Q: The target is the sporulation initiation factor Spo0A C-terminal domain-containing protein from Cuneatibacter sp. NSJ-177, and the binder is a nanobody, numbered sequentially.

Target: MYTKLVKSVILRIAGRPTAIGYRQLTKAVTLVYQSGGTDRNLTTVIYPQIAEEMGSTPQTVARNIARAVEDCWEHGDRKNLEGIARRRLNEKPSPGELIYYIYQYCADMLDGRIKQ

Starting binder: QVQLQESGGGLVQAGGSLRLSCAASGNIGSNDPMGWYRQAPGKEREFVAGIVDPSDIDYADSVKGRFTISRDNAKNTVYLQMNSLKPEDTAVYYCAVIDTNASRSTPLYFYWGQGTQVTVSS

Computed backbone of the complex, before any changes:
């Protein structure tokens, strides 16, 4: 169920949601959730694990996710992005920031803590 | 757009069983998550169980092994079978649907039912 919520959030913020970076972003958020939110080392843990599962390199995963973050910022719905982050955004978030925003938003949705 | 009709609540003795149903009307996808939440007096609403499909089901730890969620897509209905009920399970039970339709002009929504009372007497 958590992964379904993550995919739904990504579709609301993405410019081009079919890009490979969004699949890798989904996996990154899911891995953070599976660790209970404590395992947030992108370069040493998260990206290497995605790279192994998807037959890639950690550097390629990092680049693809960074491009997805750029696409959200440049071509996506900025109001939905700020809604997911639950704050105003004056600049493009880092990949780590966006992963955390999506993780926390979807965890709170699953717990029924986000009101409409 | 989406309306939820809950049924099956009531009064039951501890150790008993109840089956909750929630029929959804309107345009919901077969892959839209459906679930059950509950709220006891003076407490926050809490997650009970959620289902996307038979391979994607989540339970709160407090109900694992006692409650079973299921879904009938032909009827747009979600069920909660509640066994081995305890007084702690006393709450208003709410059905929910999460609209996952990918529309950039449509906000992300939970649709909520009116709730059905479950009371477990000792």

How does the binder sit?

A: CDR1 and CDR2 meet target Met1 and Lys4, CDR3 runs along the target helix bearing Ser8 and Arg12, and framework Tyr37 and Phe47 rest on target Leu110. All structures and outcomes here are computed, with no experiment behind them.

Q: In CDR3, Pro107 grazes target Arg12 and Tyr109 packs on target Gln116. Would Pro107Asn + Tyr109Met help or hurt?

A: Hurt, by prediction. No reliable pose emerges. Losing proline's stiffness or tyrosine's ring may unsettle the loop.

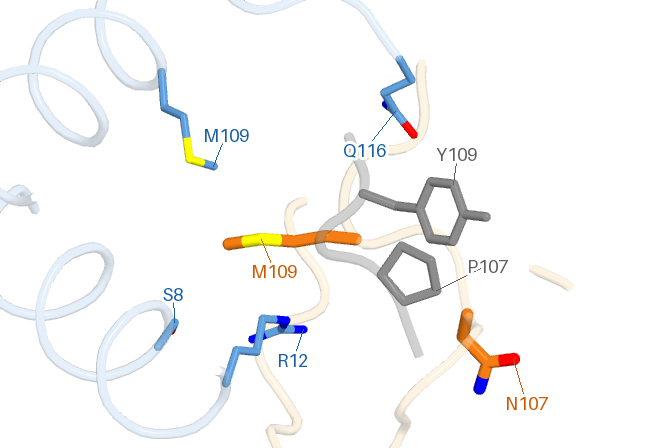
Pro107Asn + Tyr109Met laid onto the earlier pose near target Arg12 and Gln116, with old side chains gray, new ones orange and target residues blue. Only one of the repeated predictions is pictured each time, with dashes for its possible hydrogen bonds; the text follows the consensus of the predictions, so the two can differ.

Q: Asn31 in CDR1 only brushes target Lys4. Does Asn31Asp make a stronger partner than the incumbent?

A: Yes, a stronger one is predicted, and it becomes the incumbent. Asp31 packs on that lysine and forms a salt bridge, so charge pairing probably explains the gain.

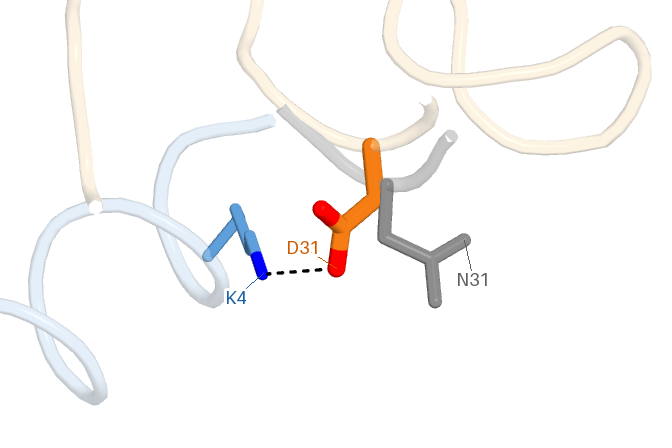
Asn31Asp beside target Lys4.

Q: Pro33 in CDR1 packs on target Met1 and Lys4, while Phe110 in CDR3 contacts target Met109 and Gln116. Gain, loss or no change from Pro33Asp + Phe110Tyr?

A: A large predicted loss, with no dependable pose. Both edits add polarity beside methionines, which may be costly.

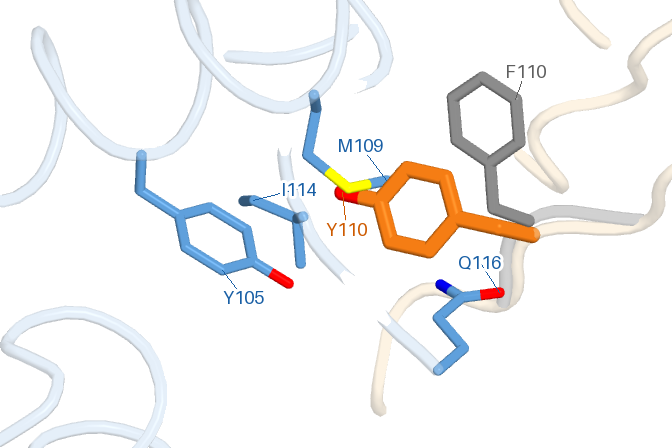
Phe110Tyr laid onto the earlier pose, near target Met109 and Gln116.

Q: The backbone of Arg104 in CDR3 hydrogen-bonds to target Arg12. Arg104Asp would impair recognition: true?

A: True, severely, in the prediction. The binder finds no convincing placement. A backbone bond could survive substitution, so arginine's reach or charge probably matters.

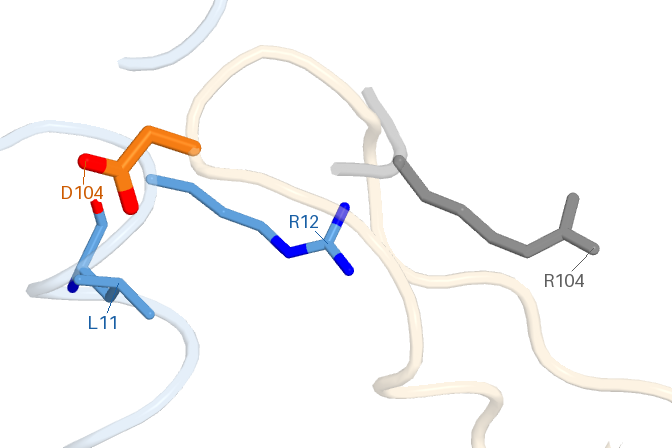
Arg104Asp laid onto the earlier pose, near target Leu11 and Arg12.

Q: In CDR3, Thr106 skims target Arg12 and Asn80, and Leu108 packs on target Val9 and Met109. Would Thr106Arg + Leu108Ile help or hurt?

A: Help greatly, as modelled, giving a new incumbent. Ile108 adds target Ser8 to its packing, Arg106 hardly meets the target, and framework Glu44 gains a salt bridge with target Arg113. Isoleucine may fit the helix better, but neither edit is isolated.

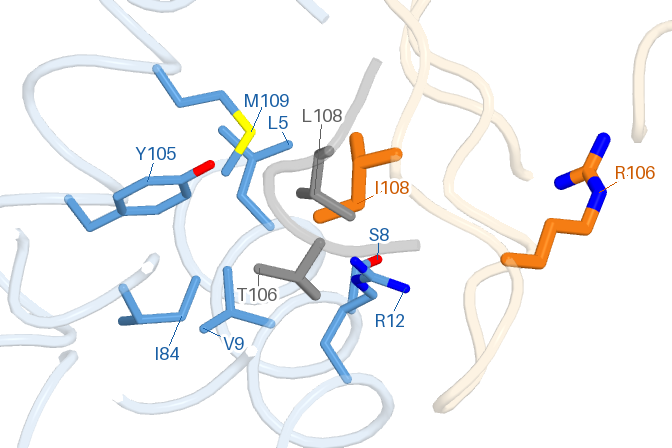
Thr106Arg + Leu108Ile near target Ser8, Val9, Arg12 and Met109.

Q: In CDR3, Thr100 sits on target Lys4 and Ser8, and Asn101 has no lasting contact. Does Thr100Val + Asn101Ser make a stronger partner?

A: No, a far weaker one is expected. Val100 still packs but loses the backbone bond to target Ser8. Ser101's backbone gains target Arg12, while Arg104 loses its bonds to target Leu11 and Arg12, suggesting a shifted loop.

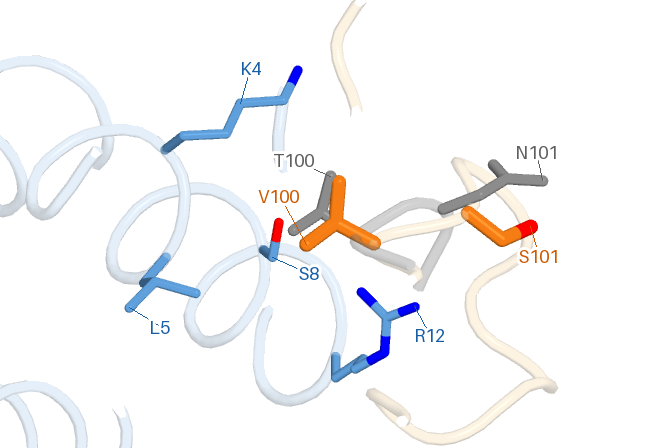
Thr100Val + Asn101Ser near target Lys4, Ser8 and Arg12.

Q: Pro33 rests on target Met1 and Lys4, and Asp58 in CDR2 bonds to the backbone of target Met1 and Tyr2. Gain, loss or no change from Pro33Ile + Asp58Lys?

A: A predicted gain, carried forward. Ile33 packs on target Met1 and Leu5, and Lys58 lies against target Met1 and hydrogen-bonds to target Tyr33. Together they may cover this nonpolar patch better, though Asp31's salt bridge disappears.

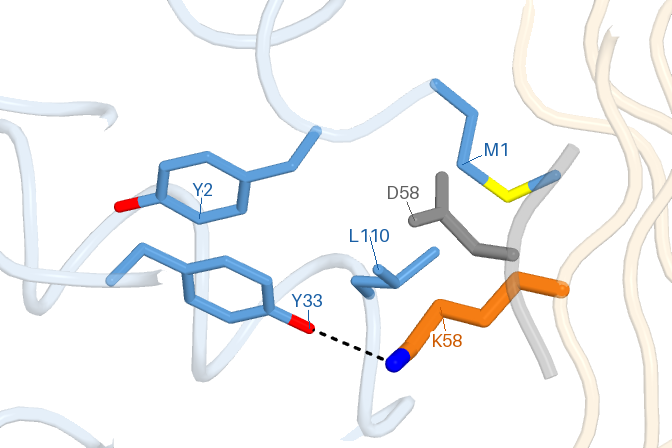
Asp58Lys near target Met1, Tyr2 and Tyr33.

Q: Ile98 in CDR3 packs on target Leu5 and Met109. Ile98His would impair recognition: true?

A: True, as computed. His98 keeps both contacts and bonds to the backbone of target Met109, but Phe110 loses that methionine. A polar ring probably suits this greasy spot less well.

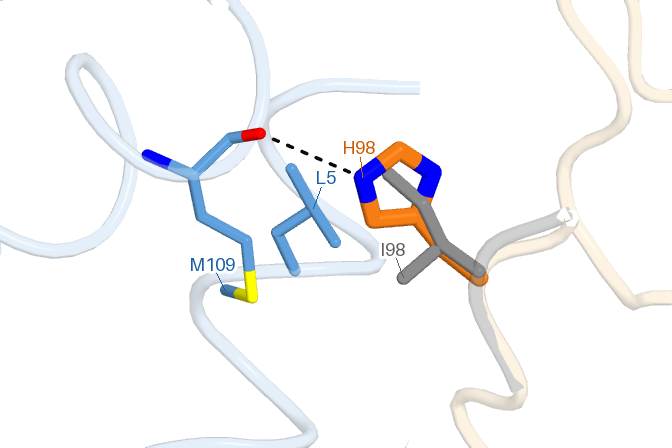
Ile98His beside target Leu5 and Met109.

Q: Ala102 in CDR3 nestles against target Ser8 and Arg12. Would Ala102Leu help or hurt?

A: Hurt badly, by prediction. Leu102 merely grazes target Leu11, and Arg104 loses its backbone bonds to target Leu11 and Arg12. Leucine seems too big to sit where alanine does.

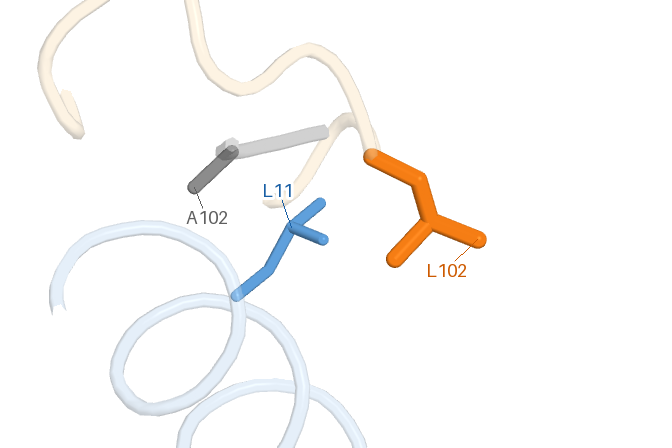
Ala102Leu near target Leu11, with the old binder laid onto the new pose.

Q: Val52 in CDR2 packs on target Lys4, and Ile98 on target Leu5 and Met109. Does Val52Leu + Ile98Phe make a stronger partner?

A: No, a much weaker one is predicted. Leu52 keeps its contact and Asp31's salt bridge returns, but Phe98 loses target Leu5. Rings may fit poorly at 98, though Leu52 could share the blame.

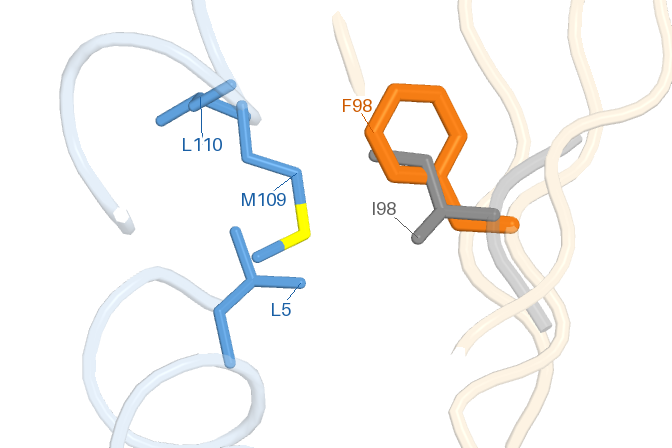
Ile98Phe near target Leu5, Met109 and Leu110.

Q: Ile51 in CDR2 scarcely reaches target Met1, and the backbone of Ser103 in CDR3 bonds to target Arg12. Gain, loss or no change from Ile51Gln + Ser103Glu?

A: A large computed loss. Gln51 stays peripheral, and Glu103 loses the bond without forming a salt bridge. Ala102 leaves target Ser8, so the loop may be displaced.

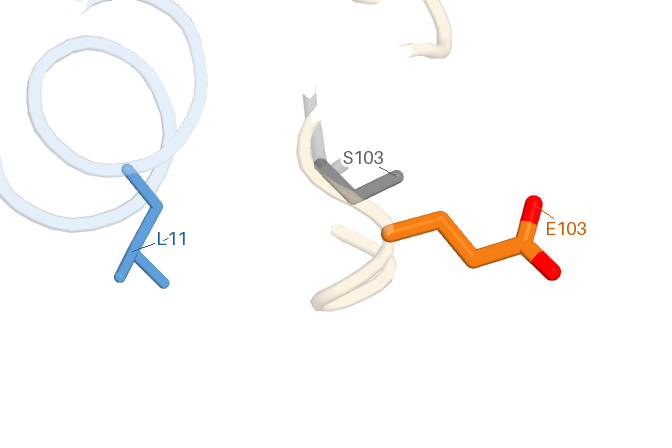
Ser103Glu near target Leu11.

Q: Ser105 and Arg106 in CDR3 both just brush target Arg12. Ser105Gly + Arg106Leu would impair recognition: true?

A: True, and heavily, as modelled. Gly105 bonds to target Arg12, and Leu106 packs on target Arg12, Asn80, Gly83 and Ile84. Yet Ala102 and Ser103 lose their hold, which apparently outweighs the new contacts.

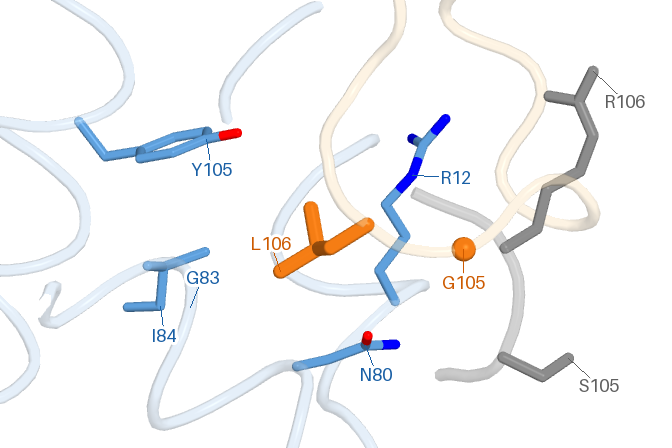
Ser105Gly + Arg106Leu near target Arg12, Asn80 and Ile84, with the old binder laid onto the new pose.

Q: Arg106 skims target Arg12, and Ile108 packs on target Ser8, Val9 and Met109. Would Arg106Leu + Ile108Val help or hurt?

A: Hurt greatly, in the prediction. Leu106 makes little contact, Val108 trades target Ser8 and Val9 for Arg12, and Ala102 lets go again. Either edit could be reshaping the loop.

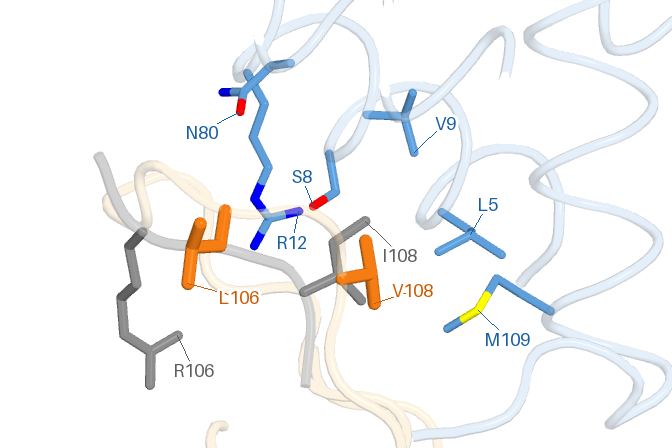
Arg106Leu + Ile108Val near target Ser8, Val9, Arg12 and Met109.

Q: Ser103 bonds to target Arg12, which Arg106 only grazes. Does Ser103Asp + Arg106Val make a stronger partner?

A: No, a far weaker one is expected. Both new residues make backbone bonds to that arginine, but Thr100 leaves target Lys4 and Ala102 leaves target Ser8. Arg106 may support the loop's shape, though it never changes alone.

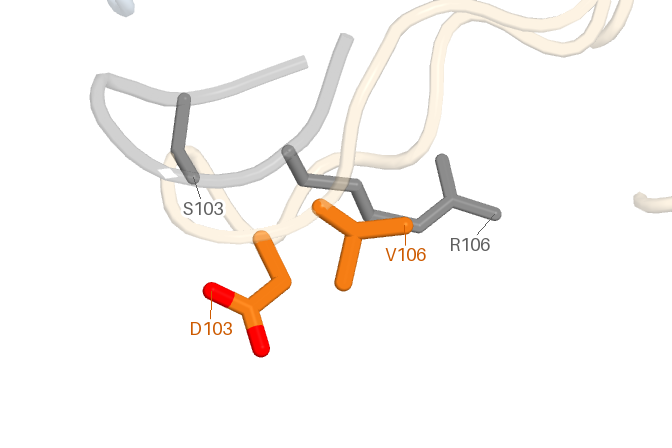
Ser103Asp + Arg106Val, with the old binder laid onto the new pose.

Q: Gly50 in CDR2 hardly touches target Met1, and Phe110 packs on target Met109, Gly112 and Gln116. Gain, loss or no change from Gly50Asn + Phe110Leu?

A: Essentially no predicted change, so the incumbent stays. Asn50 packs on target Met1 as Lys58 leaves it, and the new leucine moves to target Ile114. These exchanges may cancel out.

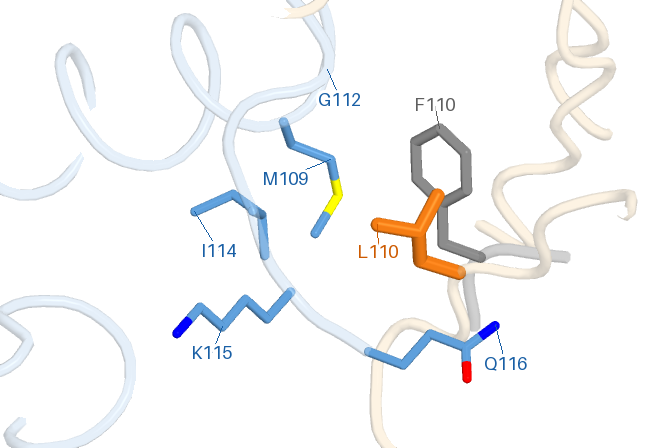
Phe110Leu near target Met109, Ile114 and Gln116.

Q: Asp31 now only brushes target Lys4, and Ser103 bonds to target Arg12. Asp31Ser + Ser103Asn would impair recognition: true?

A: Not true; predicted recognition holds steady and the incumbent stays. Ser31's backbone bonds to target Lys4, and Asn103 preserves the bond to target Arg12. With its salt bridge already gone, Asp31 seems replaceable.

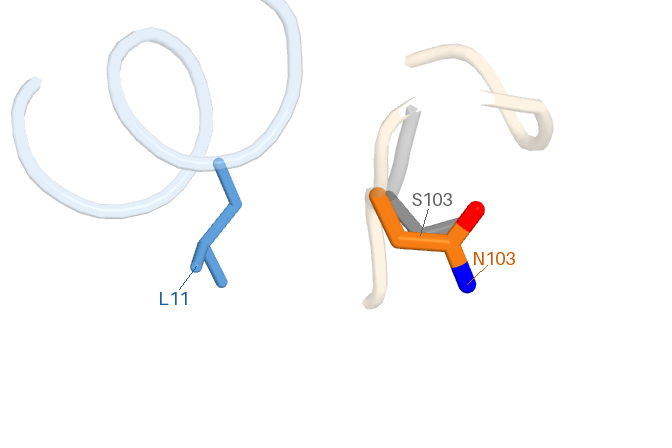
Ser103Asn near target Leu11.

Q: Which design is best overall?

A: The one carrying Asn31Asp + Pro33Ile + Asp58Lys + Thr106Arg + Leu108Ile, with a confidently modelled interface predicted to be far better than the start.

Final binder: QVQLQESGGGLVQAGGSLRLSCAASGNIGSDDIMGWYRQAPGKEREFVAGIVDPSDIKYADSVKGRFTISRDNAKNTVYLQMNSLKPEDTAVYYCAVIDTNASRSRPIYFYWGQGTQVTVSS

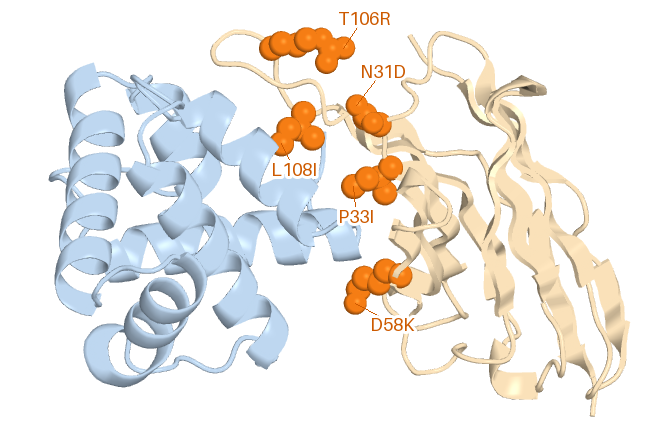
The final complex, with the target pale blue, the binder pale orange and changed side chains as orange spheres.

Q: What does this target want from a binder?

A: The predictions favor aliphatic side chains at binder positions 33, 98 and 108, covering target Met1, Leu5, Val9 and Met109. Around them, Tyr37 holds target Leu110, Glu44 pairs with target Arg113, and Lys58 reaches target Tyr33. Position 110 appears to accept phenylalanine or leucine.

They also favor CDR3 lying close to the helix at target Ser8 and Arg12, with Thr100, a small Ala102 and a neutral serine or asparagine at 103. Arg104 bonds along this stretch and reaches target His75 and Asn80.

They disfavor bulk at 102, aspartate at 104 and histidine at 98. Less certainly, since the edits come paired, they argue against phenylalanine at 98, acids at 33 or 103, and replacing Arg106. Every variant that pulls Ala102 off target Ser8 is predicted to fare far worse, whatever contacts it adds.